Nanobody design against Kocuria holo-[acyl-carrier-protein] synthase

Target, holo-[acyl-carrier-protein] synthase from Kocuria: MTVREPQAELVRVGVDLVETEKLARLAERFPDRLLDLFTAAELAYALRGGRRKGERLAARFAAKEAAFKALGTGMSRGVGWTEIGIERELSGRPRLELTGRAAATAARLGLTGADVSLSHTRDYAIAHVVLYAAASERGTTAAPAPPCGPSRWGAPVPDAPAATTTS

Starting nanobody, numbered sequentially along the chain: QVQLQESGGGLVQAGGSLRLSCAASGRTFLITRMGWYRQAPGKERELVATIIWSGRTNYADSVRGRFTIARDNAKNTVYLQMNSLNPEDTAVYYCNALYFKERVFTFEDYWGQGTQVTVSS

Computed backbone of the complex, before any changes:
């Protein structure tokens, strides 16, 4: 197996460990507020889990916390819980999605890609998030660079919502 | 901690309109939901409208169709546009912010001081 070494200008990491029972209890105590913390897609997947609902919620919550840590200041600058989400590829592999201000924050920091890994026991879920930038191609005086627009990290992310609408 | 500053209350004729504003300051990034509640004399405080971070709204039946809640996350401000007001809308209107305390896995409410809305016939 050969791994090509990245020429990253920046690598940011975050990790979080969450008790599955805390998420199961949160869902029991505050069922009408889960959309405050999770996307509809995340809830649809987690709530279909039956007795694994707590594990699925805990994994998504841990991923959000890990992403906040990798961005550098948790939810500072107005990043919302639902702007960080976990999608599932057809393979079942998790994929981190950043939208809104989470995506804007990553872009401001020069980050162009992300990866996530999830694991759990019955009692705990853990998430590890890596955010990274590819080496810069933009030359100003040395040579013309190929088209060098802003790089989008990971799989295509839906357009970040515009600033919140005013009345 | 979070502080809420309301504005826009006052006296208005029946059939008229008002727009309430609530600006949040402090640790606003912890806020997951904002909303408006009201309390008429001798009555309990009741929900008027809420909006969560993702933009989903909820309205009390008594105001649905007449009131609109919206937010500006860049300004950490929520607005309540109140149209077709009637004397039964007379109340003190309170801004509410709900935030999630992640260390203890619970939600906590913050309240403004309230702003009087009076609808004359």
């Amino acid at each position: 197996m050969t791994v090509r070494e990245p020429q990253a200008e920046l690598v940011r990491v975050g990790v979080d460990l969450v008790e599955t029972e805390k998420l199961a209890r949160l869902a029991e105590r505050f069922p009408d507020r889960l959309l405050d913390l999770f996307t509809a897609a995340e809830l649809a997947y987690a709530l279909r889990g039956g007795r694994r609902k707590g594990e699925r919620l805990a994994a998504r919550f841990a991923a959000k916390e890990a992403a906040f840590k990798a961005l550098g200041t948790g939810m500072s600058r107005g990043v919302g819980w639902t702007e960080i989400g976990i999608e599932r590829e057809l393979s079942g592999r998790p994929r981190l999605e950043l939208t809104g201000r989470a995506a804007a924050t990553a872009a401001r920091l020069g980050l162009t890609g992300a990866d996530v890994s999830l694991s759990h026991t019955r009692d705990y879920a853990i998430a590890h998030v890596v955010l990274y930038a590819a080496a810069s191609e933009r030359g100003t005086t040395a040579a013309p660079a190929p088209p060098c627009g802003p790089s989008r990290w990971g799989a295509p992310v839906p357009d970040a919502p515009a600033a919140t609408t005013t009345s | 901690q979070v502080q809420l500053q309301e504005s826009g209350g006052g006296l208005v004729q029946a059939g008229g309109s008002l727009r309430l504003s609530c600006a949040a300051s402090g640790r606003t990034f912890l806020i997951t939901r904002m909303g408006w509640y009201r309390q008429a004399p001798g009555k309990e405080r009741e929900l008027v409208a809420t909006i969560i971070w993702s933009g989903r709204t909820n309205y009390a039946d008594s105001v649905r169709g007449r009131f609109t809640i919206a937010r500006d996350n860049a300004k950490n401000t929520v607005y309540l546009q109140m149209n077709s007001l009637n004397p039964e809308d007379t109340a003190v209107y309170y801004c509410n912010a709900l935030y999630f305390k992640e260390r203890v896995f619970t939600f906590e409410d913050y309240w403004g001081q309230g702003t009087q809305v009076t609808v004359s016939s």

All structures and changes in binding described here were computed, not measured.

T32->K was predicted to weaken binding severely. In the parent sequence, T32 in CDR1 lay against target D36 and hydrogen-bonded to it. Lysine might seem a natural partner for aspartate, but the mutant could not be placed reliably on the target. The long side chain probably did not fit where the compact threonine had.

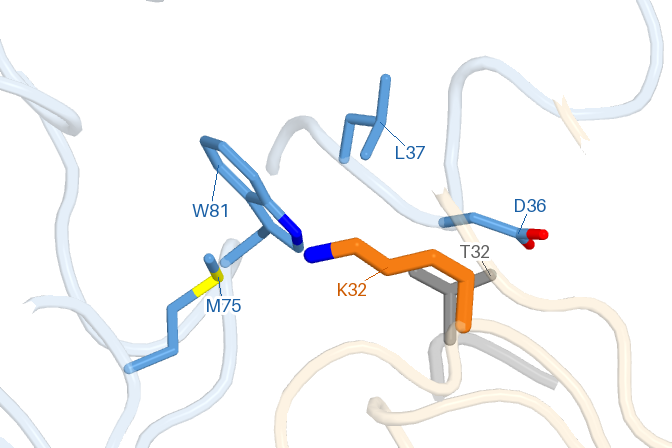
T32->K laid onto the parent pose near target D36 and W81, with the old side chain gray, the new one orange and target residues blue. Here and below, any dashes link polar atoms that lie close in one sampled model; the text follows the consensus of the predictions, so the two can differ.

W53->H/S54->Y/F105->A fell far below the parent sequence in predicted binding. W53 in CDR2 had covered the target's G78-V79-G80 loop and hydrogen-bonded to E83, while S54 only grazed target T82. F105 in CDR3 had rested on target K22, L23 and F61. No dependable complex emerged, and the loss could not be assigned to any one mutation.

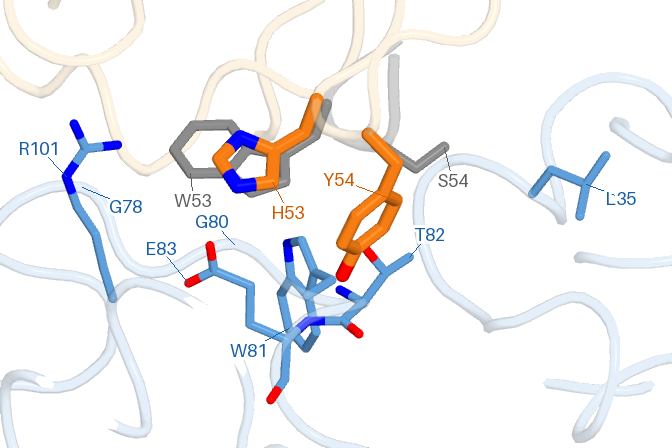
W53->H/S54->Y laid onto the parent pose near target G78, G80, T82 and E83.

E102->T in the binder was expected to raise affinity for the target. E102 in CDR3 had sat close to target E65, an acid beside an acid. Threonine removed that pairing and leaned on target W81, while binder F105 and F107 gained contact with target L26. Relief of charge repulsion was the likely benefit, and this mutant became the parent sequence.

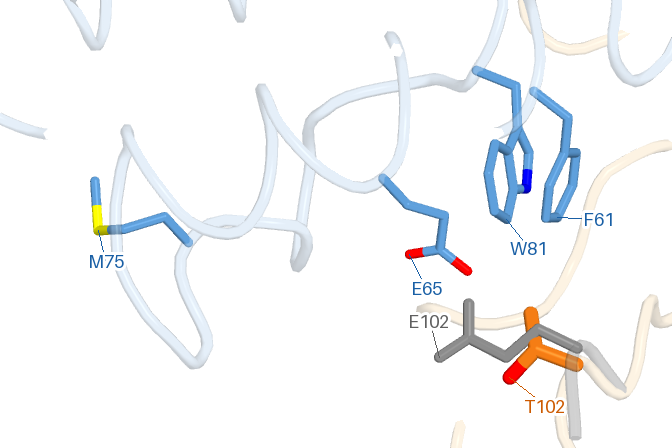
E102->T with target F61, E65, M75 and W81.

F100->L/F107->G sharply weakened predicted binding. Both CDR3 rings had occupied a largely hydrophobic surface of the target, F100 against L26, L37, F61 and W81, and F107 against L26, F30, R33, D36 and L37. The mutant had no well-defined binding mode, plausibly because so much nonpolar bulk was removed at once.

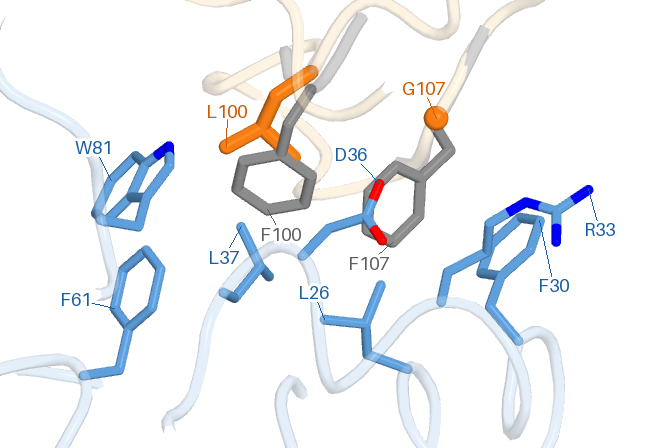
F100->L/F107->G laid onto the parent pose near target L26, F30, L37, F61 and W81.

With F100->L alone, the modelled binder again greatly underperformed the parent sequence, and its placement was uncertain. Leucine is hydrophobic but smaller than phenylalanine and lacks its flat face. With the neighboring binder residues as they then stood, the ring seemed necessary to fill the space among target L26, L37, F61 and W81.

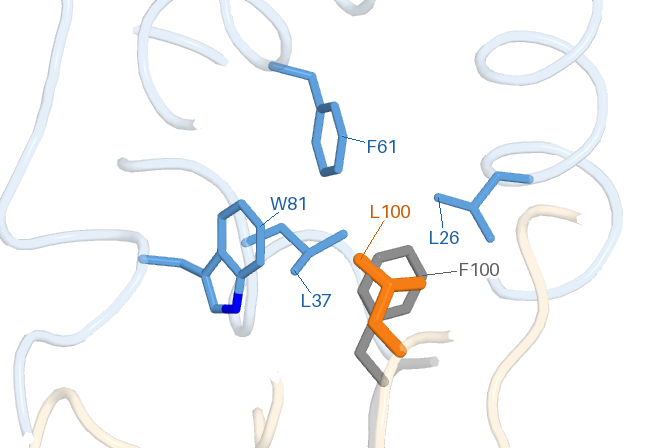
F100->L with target L26, L37, F61 and W81.

S54->L in the binder was expected to lower affinity. Leucine made fuller contact with target T82 than serine had, yet the added contact did not pay. A nonpolar side chain may have been a poor match for this polar patch beside CDR2.

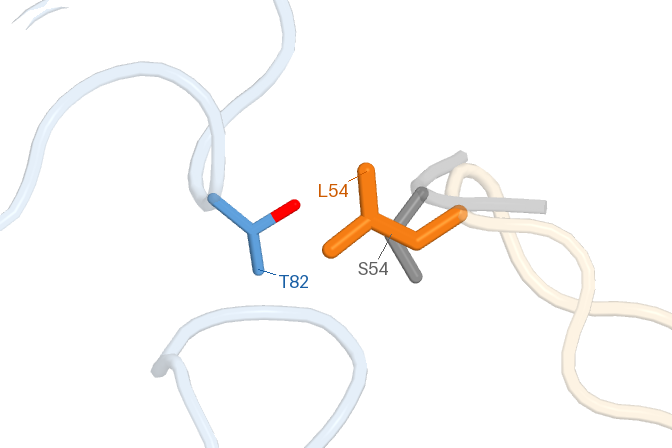
S54->L with target T82.

R33->Y/F100->I/T102->S was predicted to weaken binding greatly. Binder R33 in CDR1 had formed a salt bridge with target D36 and a hydrogen bond to the backbone of target D32. Tyrosine could not supply that charge, and the other mutations shrank the side chains facing target W81. The complex was too uncertain to show which change mattered most.

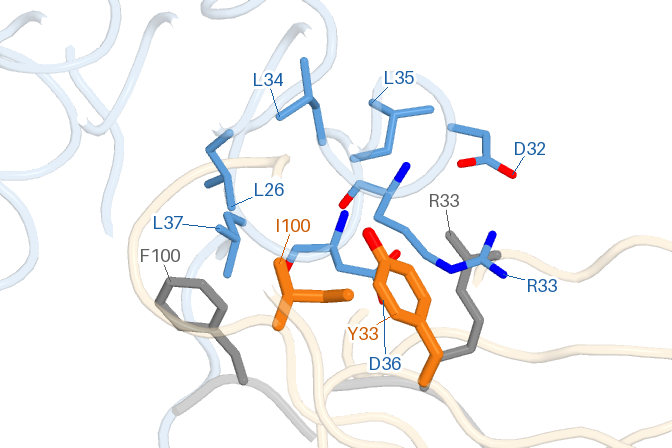
R33->Y/F100->I laid onto the parent pose near target L26, D32, D36 and L37.

The F105->L/F107->W mutant outperformed the parent sequence in the prediction. L105 kept contact with target K22 and F61 but gave up L23 and L26. W107 lay against target L26, F30, R33 and L37, no longer touching D36. The larger indole may have covered this surface better while leucine made room nearby, though neither mutation was tried alone. Both were carried forward.

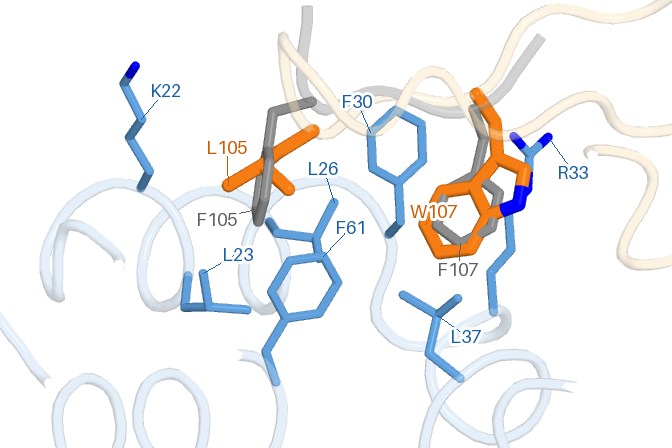
F105->L/F107->W with target K22, L26, F30, R33, L37 and F61.

W53->M/L98->E/W107->Y in the binder was expected to lower affinity substantially. M53 still reached target G78 and G80 but lost V79 and the hydrogen bond to E83. Y107 kept target F30 and R33 but lost L26 and L37. In CDR3, L98 had lain against target R33, and glutamate added a salt bridge there, at the price of approaching the like-charged target D36. Binder T32 also lost its hold on D36. The new salt bridge apparently could not offset the combined losses.

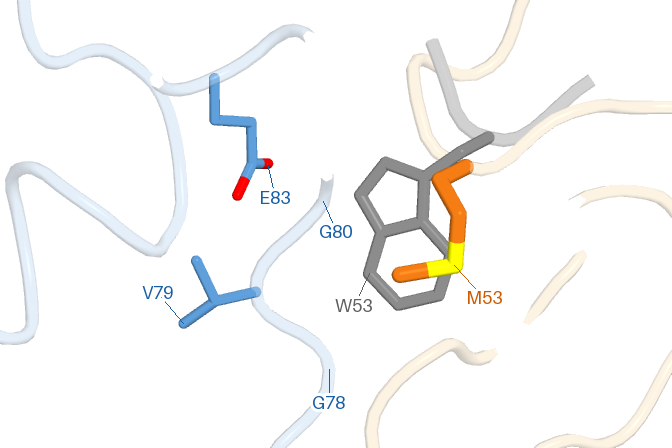
W53->M with target G78, V79, G80 and E83.

F29->H had essentially no effect on predicted binding. F29 in CDR1 had touched target M75 and S76, whereas histidine rested against target R77. This stretch appeared to accept either ring, and the parent sequence kept F29.

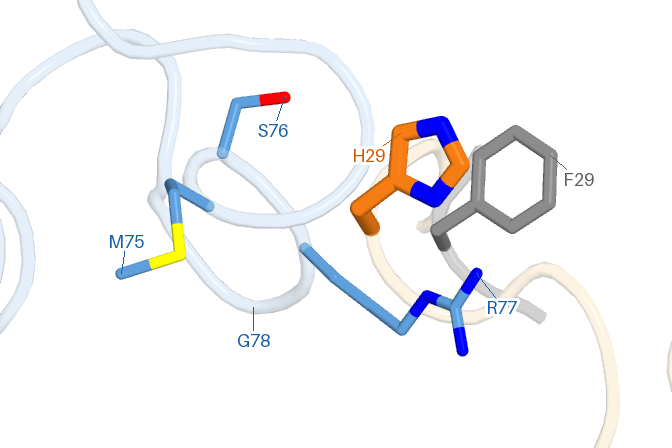
F29->H with target M75, S76, R77 and G78.

With R33->K, the binder was predicted to do far worse than the parent sequence. Lysine preserved the salt bridge with target D36 but lost the hydrogen bond to the backbone of target D32. The binder shifted, and its T32 stopped hydrogen-bonding to D36. New hydrogen bonds from CDR2 to target G78 and T82 did not compensate. Charge alone seemed insufficient here, probably because arginine's branched guanidinium group could hold the acid and the backbone together.

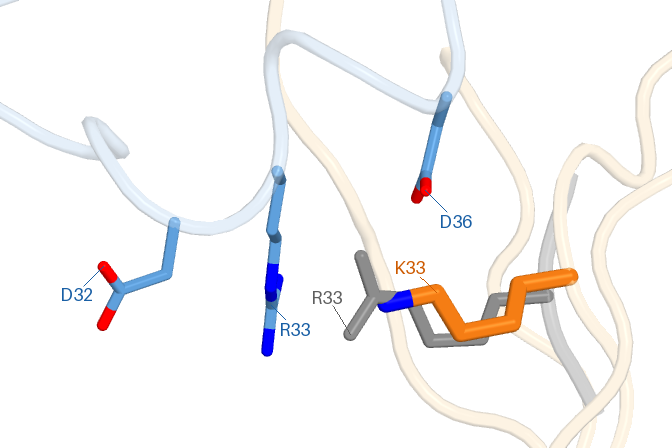
Binder R33->K with target D32, R33 and D36.

W53->K in the binder was expected to raise affinity. Lysine gave up the hydrogen bond to target E83 but still ran along G78, V79 and G80. It hydrogen-bonded to the backbone of target R77, and its own backbone bonded to target R101. Nearby, binder S54 gained a hydrogen bond to target T82, and binder R56 gained one to the backbone of target L35. A slender chain with a polar tip may have let CDR2 settle more closely. The mutant became the parent sequence.

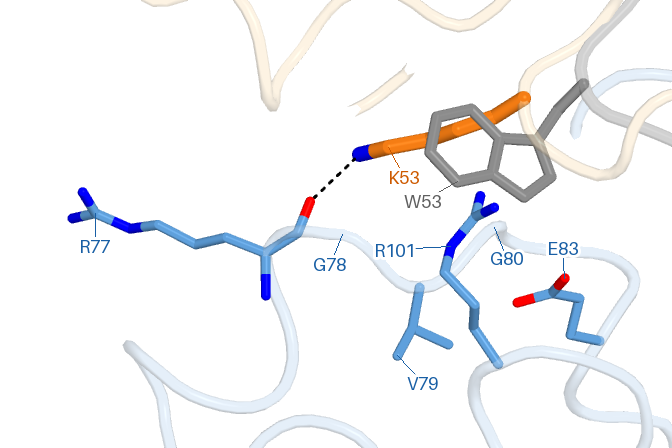
W53->K with target R77, G78, V79, G80, E83 and R101.

S54->V/F100->M/D109->Y was predicted to weaken binding markedly. Valine removed the hydroxyl that bonded to target T82, methionine replaced the ring facing target L37, F61 and W81, and tyrosine removed the salt bridge between D109 in CDR3 and target R33. Any of these could have contributed, and no trustworthy structure was obtained to separate them.

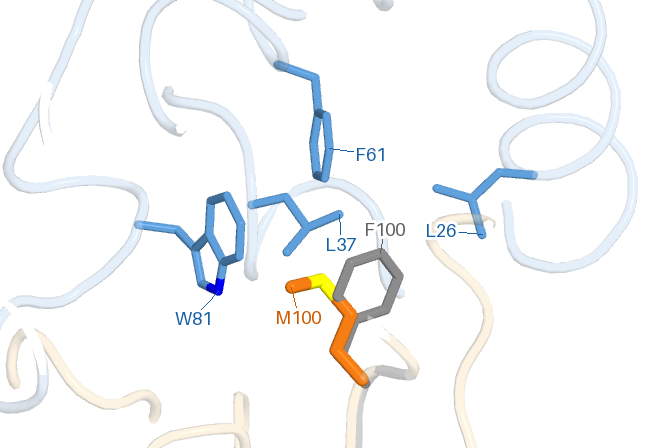
F100->M laid onto the parent pose near target L26, L37, F61 and W81.

F29->L/T106->N left the modelled binder well behind the parent sequence. F29, by then resting on target R77, gave way to a leucine touching target S76. T106 in CDR3 had hydrogen-bonded to target R29, whereas asparagine lay against target F30 instead. Binder K53 also lost its contacts with target R77, G78 and V79, so the disturbance reached CDR2, although neither mutation could be blamed individually.

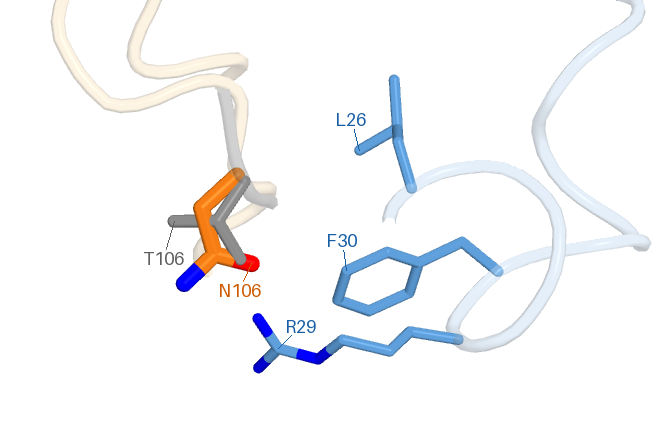
T106->N with target L26, R29 and F30.

S54->D/F100->L/K101->D in the binder was expected to raise affinity. D54 kept serine's hydrogen bond to target T82 and its contact with E83. L100 held target L37, F61 and W81 but not L26, and CDR3 position 101 had no lasting target contact as either lysine or aspartate. Binder T32 and K53 gained contact with target W81 as T102 lost it, and binder I52 met target D36. These contacts did not clearly explain the gain.

F100->L had been very costly on its own in an earlier parent sequence. The companion mutations, or the intervening changes at binder positions 53, 105 and 107, may have made it tolerable. All three mutations were carried forward.

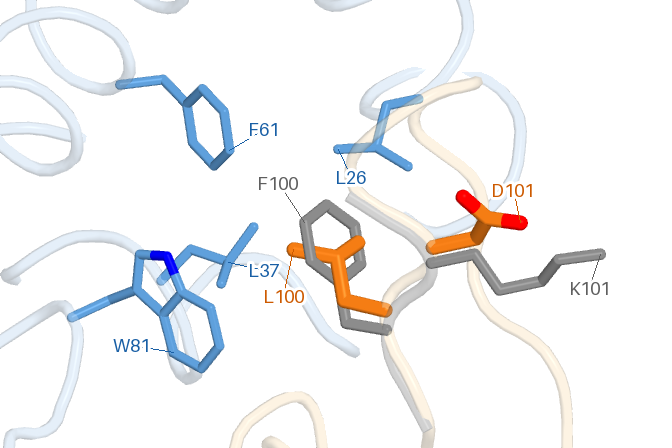
F100->L/K101->D with target L26, L37, F61 and W81.

T32->N/I52->V/D109->E strongly weakened predicted binding. N32 hydrogen-bonded to the backbone of target D36 but no longer nestled against that residue as threonine had, and the shorter V52 in CDR2 scarcely reached it. E109 preserved the salt bridge with target R33. Binder R33 lost its bond to the target D32 backbone and some of its contact with D36. Each substitution was modest, but together they appeared to loosen the arrangement around D36.

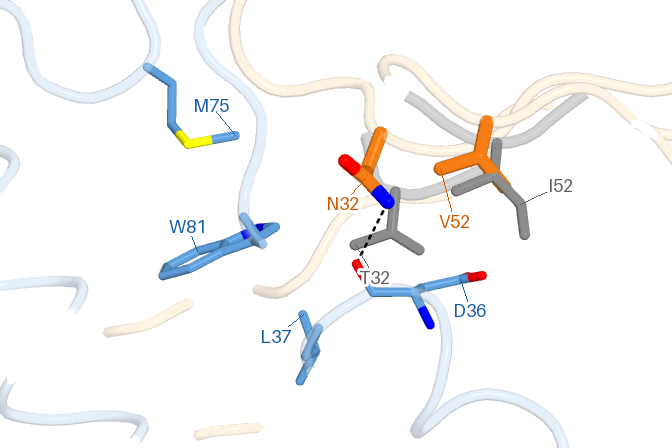
T32->N/I52->V with target D36, L37, M75 and W81.

The T32->S/D109->K mutant badly underperformed the parent sequence in the prediction and found no clear position on the target. Serine kept a hydroxyl but lacked the methyl group of T32, which had lain against target D36 and W81. Lysine put a positive charge where D109 had paired with target R33. Repulsion was a plausible cause, but the mutations were not separated.

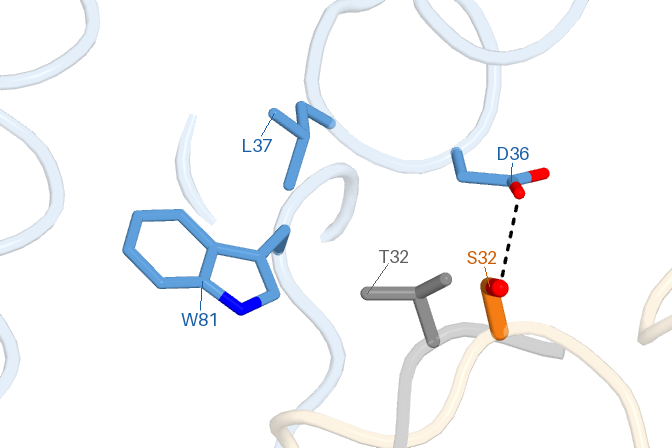
T32->S laid onto the parent pose near target D36, L37 and W81.

The best design overall carried W53->K/S54->D/F100->L/K101->D/E102->T/F105->L/F107->W. It was predicted to bind far better than the starting nanobody, with a well-defined modelled interface.

Final sequence: QVQLQESGGGLVQAGGSLRLSCAASGRTFLITRMGWYRQAPGKERELVATIIKDGRTNYADSVRGRFTIARDNAKNTVYLQMNSLNPEDTAVYYCNALYLDTRVLTWEDYWGQGTQVTVSS

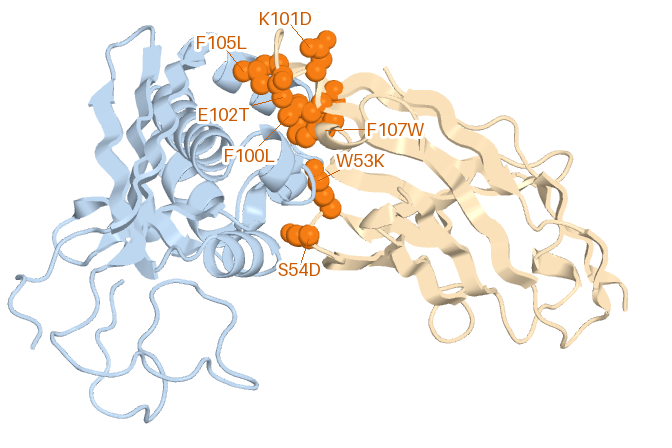
The final complex, with the target pale blue, the binder pale orange and side chains that differ from the start as orange spheres.

Taken together, the predictions favored hydrophobic CDR3 side chains over target L26, F30, L37, F61 and W81. Tryptophan at binder position 107 with leucine at 105 suited this surface, and position 100 took phenylalanine or, in the final context, leucine. Neutral threonine was preferred to glutamate at binder position 102, near target E65.

Around target D36, the predictions favored arginine at binder position 33 and threonine at 32, with I52 alongside. Even lysine was a poor substitute for that arginine, and every mutant that altered T32 fared much worse. The best design also kept binder D109 paired with target R33 and binder T106 bonded to target R29, though neither was tested in isolation. In CDR2, lysine at 53 suited the target's R77 to G80 loop, and a small hydrogen-bonding residue at 54, serine or aspartate, suited target T82. Binder position 29 accepted phenylalanine or histidine.

The predictions argued against an acid near target E65, a long side chain at binder position 32 and a greasy one at 54. They also disfavored combinations that stripped bulk from the CDR3 hydrophobic contacts or removed the charged partners of target D36 and R33.